# Fitting a minibinder to the UPF0102 protein SAMN02745196_00321

The binder covered a patch of the UPF0102 protein SAMN02745196_00321 made up of its N-terminal loop and helix, a strand running into a short loop, and another strand and loop near the C-terminus. The patch mixed aromatic and other nonpolar side chains with polar groups and exposed backbone.

Target sequence: MKCFNKSIGSYGEDLAENYLRNLGYIILDKNFRCNLGEIDLVCKYKDIICFIEVKSRFSNNFGYPCESIGIAKQNQLIRLSKYYITKFNLRNFNCRFDALEVSFDMNYSTPIINFIQDAFRLY

Starting sequence of the 91-residue helical minibinder: SPEAELYISHMRILIEKLKNNTATPDQVKMNGALFQAVLEMLDPDDVDDDDKDLAERYLEDGGVDLDDEEYKEELIKLARKLISKLKEKYQ

Modelled complex:
């Protein structure tokens, strides 16, 4: 089944998935949705469950800092992570919240990925 | 619009790389995402269905034949159309 309306975000998420697999991450879920919102990627790395926000954009001159995850989105991810952990019985794992930016610049032959582990912490 | 100028700049780079035979398959795939971003900025009635279908094809695996000159010319024509439409709407 073909997906109409592919976006820069969908392509960026495919690149992020391949990047993470090459680093040894196991992809548990893509675009997990519930009434609390959506998680772009849920991965396992060793004994850590990683909830990863993916952002894709075109840019001039690679090297701009990755934008931080805003407080409202942080709170949403925290609620979603608790729901996910309960639903899949993952309480024995440590959790991490990560950000991954895919930057596109036609001056370069490939997109650039900036992966920020521990982009924010629970308080 | 800074966003329109950004996309115009990238499409001009693609045109040059296609004309000079220096575009990589990944650069063509990046341009597929660019075309989709531009289509989202434009009114649906300003872009015909064949152009939308062509833009979608570049996001799918294995759809790019850089040795086919007619195919490259189709890409160049699409990029030029989208540049013109962005200028009409945002300049």
């Amino acid at each position: 089944m073909k997906c109409f309306n592919k976006s820069i975000g969908s392509y960026g998420e495919d690149l992020a998935e391949n990047y993470l697999r090459n680093l040894g991450y196991i992809i548990l879920d893509k675009n997990f949705r519930c009434n609390l919102g959506e998680i772009d990627l849920v991965c396992k790395y060793k004994d850590i469950i990683c909830f990863i926000e993916v952002k894709s954009r075109f840019s001039n001159n690679f090297g701009y800092p990755c934008e931080s995850i805003g407080i409202a989105k942080q709170n949403q991810l925290i609620r979603l992570s608790k729901y996910y952990i309960t639903k899949f019985n993952l309480r024995n794992f440590n959790c991490r919240f990560d950000a991954l930016e895919v930057s596109f610049d036609m001056n370069y032959s490939t997109p650039i990925i900036n992966f920020i582990q521990d982009a924010f912490r629970l308080y | 619009s800074p966003e329109a100028e950004l996309y115009i700049s990238h499409m001009r780079i693609l045109i040059e790389k296609l004309k000079n035979n220096t575009a990589t398959p990944d650069q063509v795939k990046m341009n597929g995402a660019l075309f989709q971003a531009v289509l989202e900025m434009l009114d649906p009635d300003d872009v015909d269905d064949d152009d939308k279908d062509l833009a979608e094809r570049y996001l799918e695996d294995g759809g790019v034949d850089l040795d086919d000159e007619e195919y490259k010319e189709e890409l160049i024509k699409l990029a030029r159309k989208l540049i013109s439409k962005l200028k009409e709407k945002y300049q």

None of these binders was made or assayed, so all structures and binding effects are predictions.

At the start, binder helix 1 lay against target F58, S59, N60 and M106. Helix 2 ran from the target's F104–P111 stretch across to its I8, Y11 and F58, and helix 3 reached target K6. Each mutant was compared with the parent sequence, meaning the best design up to that point. Swaps always refer to binder residues.

## Around target M106

The first mutant, I13N in helix 1, scored below the parent sequence. I13 had rested against target M106, and with asparagine the complex could not be modelled reliably. A polar amide was probably a poor partner for methionine's greasy side chain.

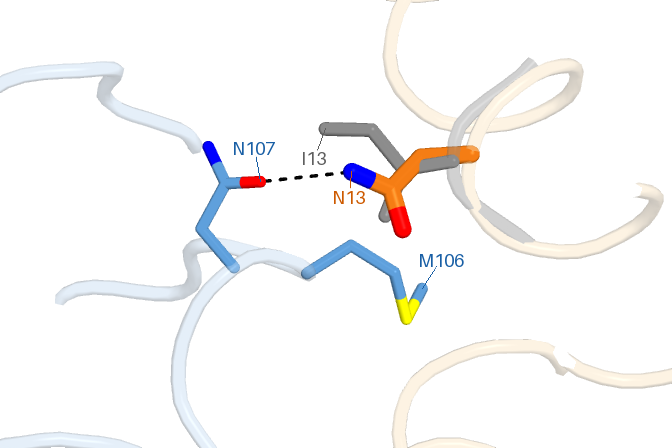
Binder swap I13N beside target M106 and N107, with the old side chain in gray, the new one in orange and target residues in blue. Dashes in these pictures mark polar contacts in a single prediction; the text goes by what most predictions agree on, which may be fewer bonds.

K17G, a turn further along, was predicted to bind more weakly. The lysine had only grazed target M106, so lost contact explained little, and the mutant's placement was uncertain. Glycine's flexibility may have loosened the helix.

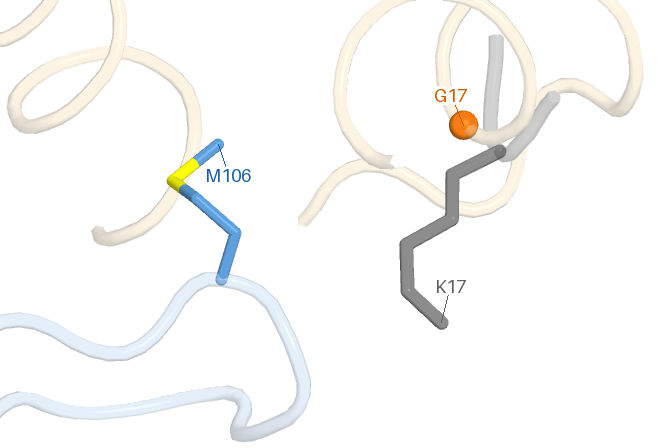
K17G next to target M106.

Q27D/L59V was expected to be a weaker binder. In helix 2, Q27 had hydrogen-bonded to the backbone of target M106 and Y108 and touched S109, while L59 in helix 3 had leaned on target K6. Aspartate is shorter than glutamine and lacks its amide donor, and valine has less reach than leucine. No dependable binding mode emerged, and either swap could have been responsible.

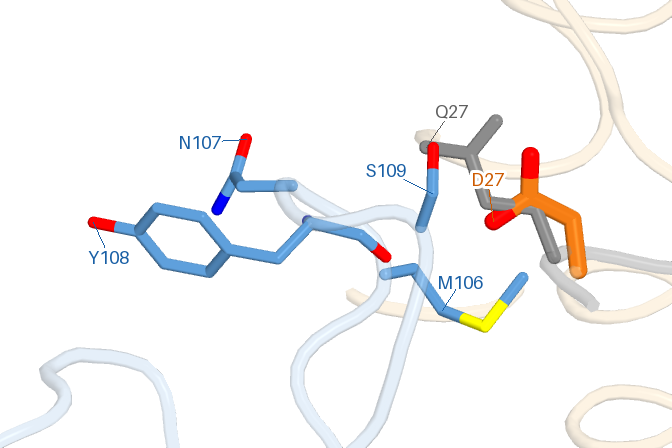
Q27D with target M106, N107, Y108 and S109.

With K17E, predicted affinity was lower and the docking was unreliable. The lysine's marginal contact with target M106 did not explain this. Glutamate suits helices, so flexibility could not account for both swaps at 17; the positive charge that both removed may have mattered.

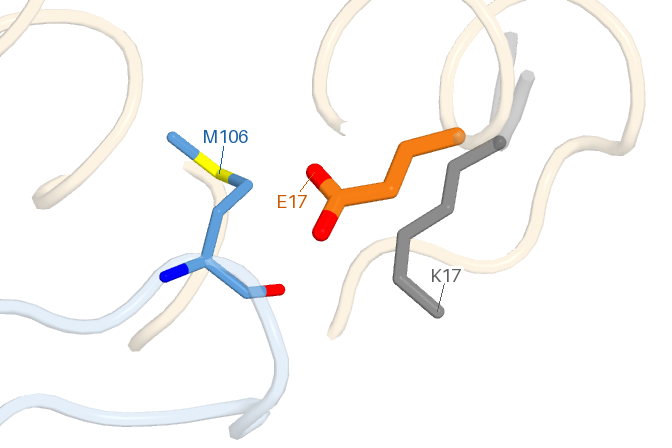
K17E near target M106, with the mutant laid onto the earlier design's pose.

## From target F58 to the F104–P111 stretch

H10L scored above the parent sequence. In helix 1, the histidine had contacted target F58 and M106 and hydrogen-bonded to the backbone of target S59. Leucine gave up that bond but lay against all of these residues and target N60. Elsewhere, binder S9 and D26 gained hydrogen bonds to target N60 and T110 respectively, and binder A37 met target F58. A nonpolar side chain apparently suited the space between phenylalanine and methionine better. H10L was carried forward.

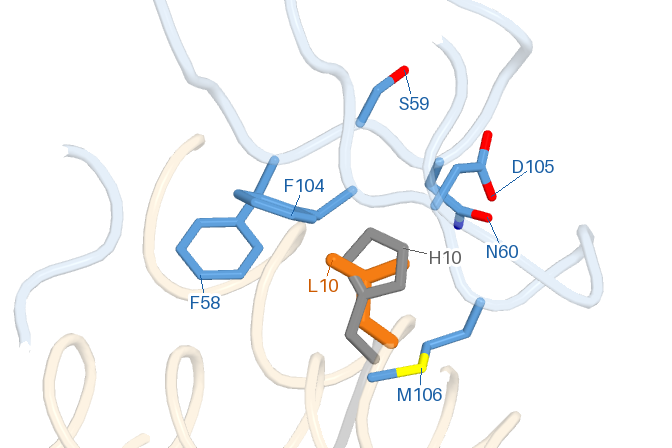
H10L among target F58, S59, N60, F104, D105 and M106.

D26F, near the start of helix 2, was predicted to bind more weakly. The aspartate had hydrogen-bonded to target T110 and touched P111. Phenylalanine lost the bond but spread across target Y11, F104, S109, T110 and P111. Meanwhile binder M30 traded target T110 and P111 for D105, and binder L10 left target N60. In this background, the ring's wider reach seemingly did not repay those losses.

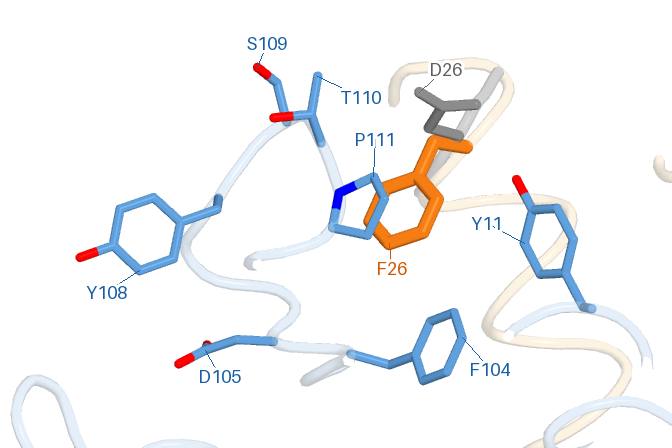
D26F with target Y11, F104, D105 and Y108 through P111.

Predicted affinity was far lower for M30A. From the middle of helix 2, the methionine had reached target F104, M106, T110 and P111. The mutant had no trustworthy pose, plausibly because a methyl group could not fill that largely nonpolar space.

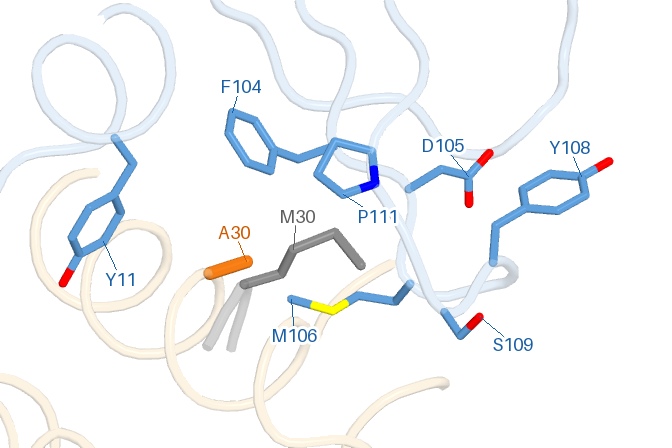
M30A facing target Y11, F104, D105, M106, Y108, S109 and P111.

L6Y/I13Y, both in helix 1, was expected to be a much weaker binder. L6 had sat against target F58, S59 and N60, and I13 against target M106. The tyrosines may have been too bulky, but the complex was too uncertain to show a clash, and their effects could not be separated.

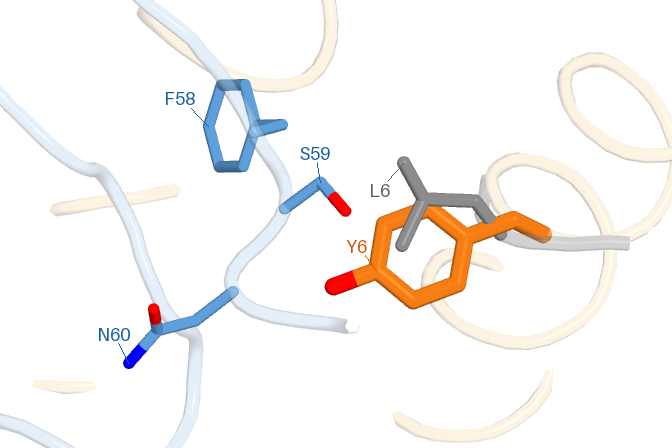
L6Y beside target F58, S59 and N60.

## Helix 2 and its neighbours

A33Y was predicted to bind more tightly. In the parent sequence, this helix 2 alanine had only brushed target F58. Tyrosine extended to target K6, S7, I8 and Y11, probably filling unused space along the N-terminal region. Its ring offered a broad face to nonpolar neighbours, while its hydroxyl could tolerate a polar edge. A33Y joined H10L in the parent sequence.

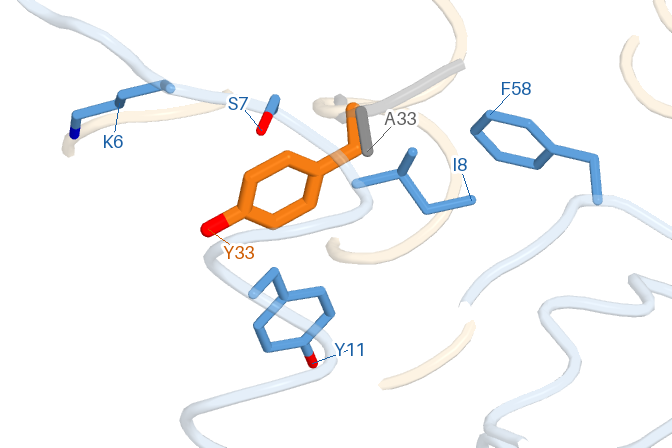
A33Y with target K6, S7, I8, Y11 and F58.

L14Y/N31D scored far below the parent sequence. L14 in helix 1 had contacted target M106, and N31 in helix 2 had skimmed it. The swaps may have put a hydroxyl and a negative charge uncomfortably near the methionine, but the pose was unreliable and neither was tried alone.

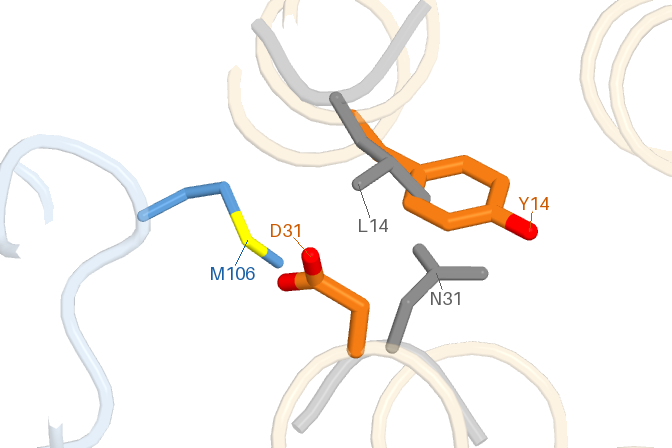
L14Y/N31D around target M106, with the mutant laid onto the earlier design's pose.

M30A, now with Y33 present, had lower predicted affinity. Of the methionine's partners, target F104, M106, T110 and P111, alanine kept only F104. Binder N31 gained contact with target M106 as binder L14 lost it. The complex could be placed this time, perhaps helped by Y33, but alanine still seemed too small.

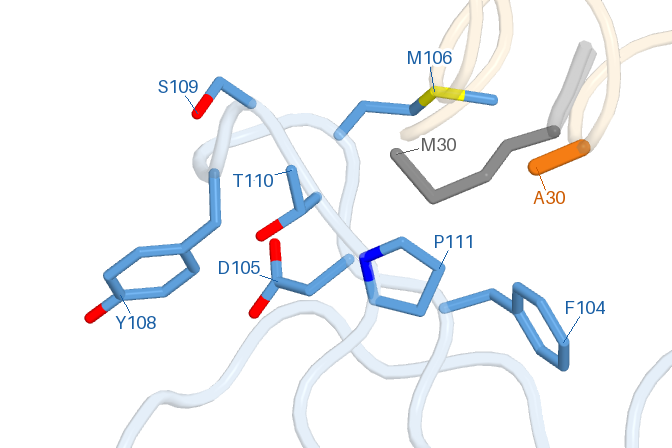
M30A with target F104, D105, M106 and Y108 through P111.

N31W was expected to be a weaker binder. Tryptophan made fuller contact with target M106 than asparagine had, and binder L34 also reached it. However, binder L14 and Q27 lost their packing against that methionine, suggesting that the large ring displaced useful neighbours.

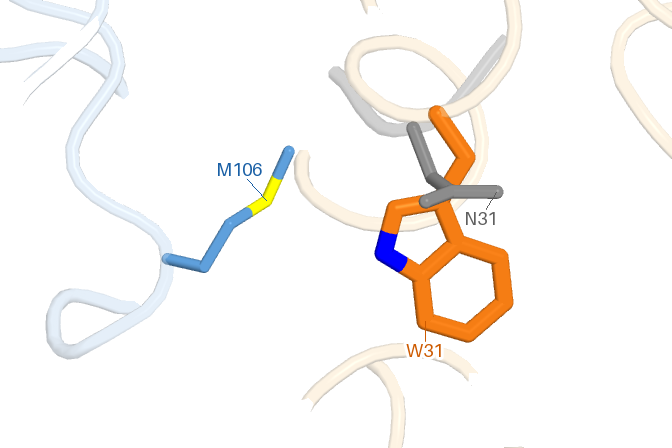
N31W against target M106.

M30Q was predicted to bind far more weakly. Glutamine retained target F104 but lost M106, T110 and P111, and binder Q27 slipped off target S109. Glutamine is about as long as methionine, so together with the alanine mutants this suggested that the position needed nonpolar character as well as reach.

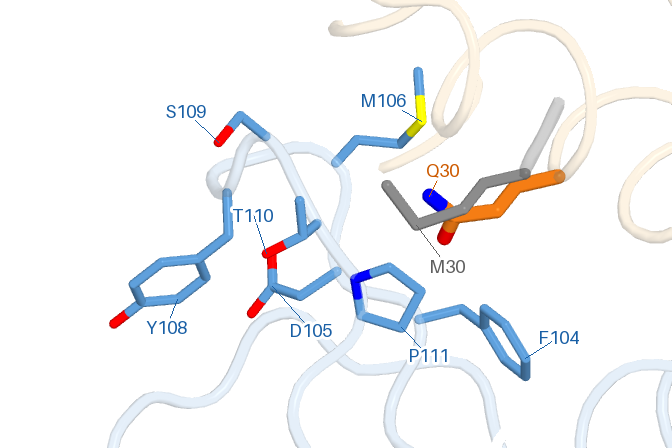
M30Q with target F104, D105, M106 and Y108 through P111.

## The rim of the contact patch

For I13V/Q27Y, predicted affinity was much lower. Valine trimmed a side chain lying on target M106, while tyrosine replaced the amide that had bonded to the backbone of target M106 and Y108. No reliable pose was found. Losing those bonds was a plausible cause, although this mutant alone could not separate the swaps.

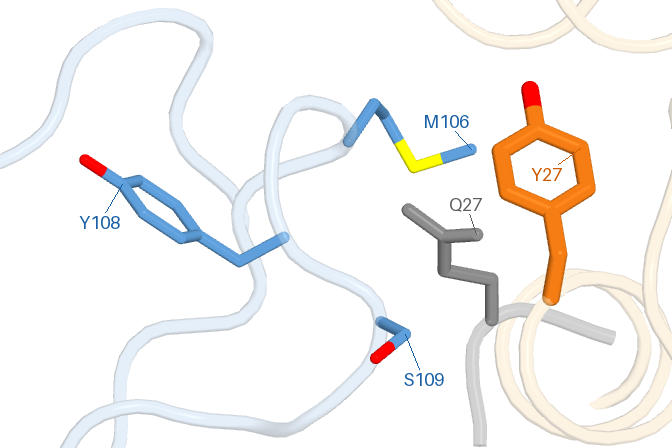
Q27Y beside target M106, Y108 and S109.

L14F/D26F scored above the parent sequence. F14 kept the leucine's contact with target M106. F26 again exchanged the hydrogen bond to target T110 for a broad contact with target Y11, F104 and S109 through P111. Binder M30 gained target F58 and D105 while leaving T110, binder N31 settled against target M106, and binder S9 and L10 lost target N60.

D26F alone had scored below an earlier parent sequence, so its effect may have depended on F14 or Y33, or L14F may have supplied the gain. No mutant distinguished these possibilities, and both swaps were carried forward.

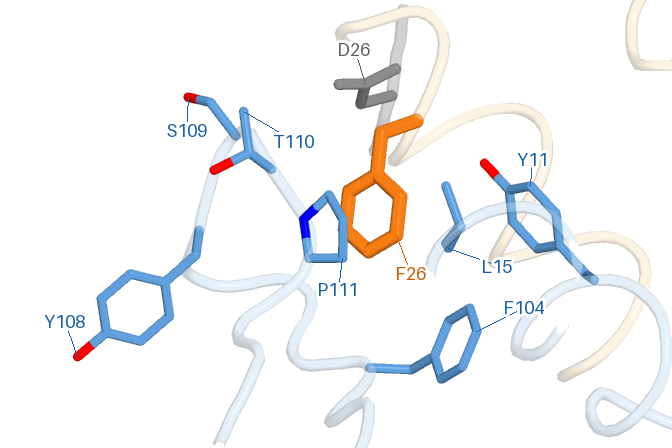
D26F among target Y11, L15, F104 and Y108 through P111.

I13V by itself left predicted affinity about the same. Valine still reached target M106, and binder A37 gained contact with target F58. A smaller nonpolar residue evidently sufficed, which pointed toward Q27Y as the costly swap in I13V/Q27Y, though the background had changed. The parent sequence kept isoleucine.

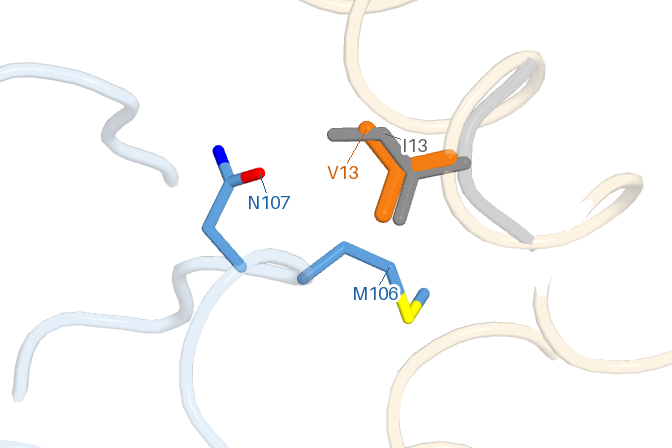
I13V next to target M106 and N107.

A37L, further along helix 2, was predicted to bind more weakly. Leucine pressed against target F58, which alanine had hardly reached. But binder Q36 lost target K6, binder E56 lost its salt bridge to that lysine, and binder L59 left target F4. The extra bulk may have eased the binder away from the target's N-terminal loop.

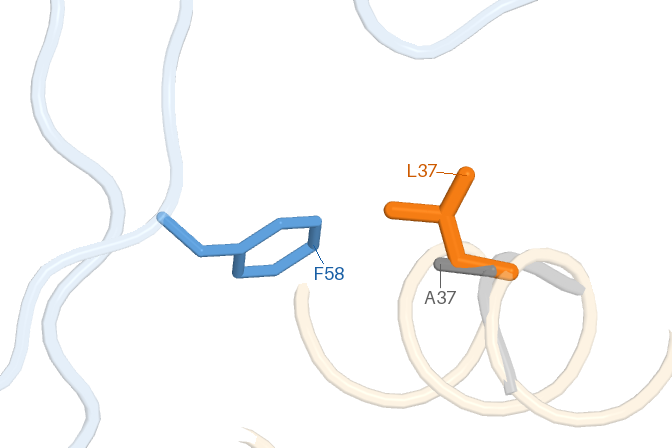
A37L against target F58.

## What this surface wants from a binder

The best design was H10L/L14F/D26F/A33Y. It scored far above the starting sequence, and its interface was modelled with confidence.

Final sequence: SPEAELYISLMRIFIEKLKNNTATPFQVKMNGYLFQAVLEMLDPDDVDDDDKDLAERYLEDGGVDLDDEEYKEELIKLARKLISKLKEKYQ

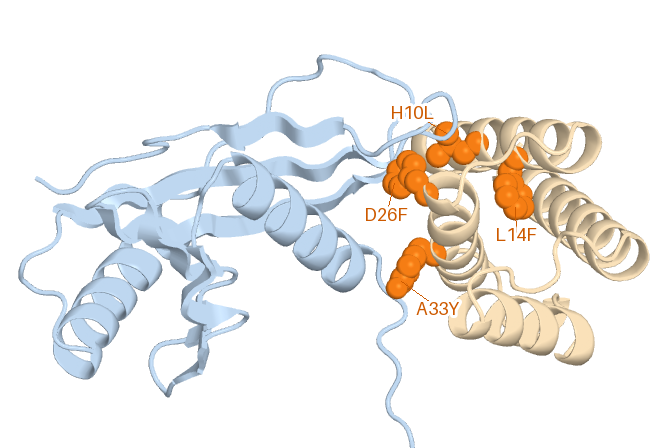
The final complex, with the target in pale blue, the binder in pale orange and side chains that differ from the start as orange spheres.

The predictions favored nonpolar cover over target F58, F104 and M106. On the binder, that meant leucine at 10, isoleucine or valine at 13, and a long nonpolar methionine at 30, with L6, Y7 and L34 also lying against target F58. Tyrosine at 33 extended the interface to the target's N-terminal helix. Phenylalanines at 14 and 26 were favored as a pair, with Y33 already present.

The favored designs also kept binder Q27 bonded to the backbone of target M106 and Y108, although it was never swapped alone, and retained lysine at 17 for reasons the contacts left unclear. In the final model, binder Q36, E56, L59 and E60 held the target's N-terminal loop at F4 and K6, including the salt bridge from E56.

The predictions argued against asparagine at 13, glycine or glutamate at 17, and a small or polar residue at 30. They also disfavored tryptophan at 31 and leucine at 37, where added bulk gained local contact at the expense of contacts elsewhere.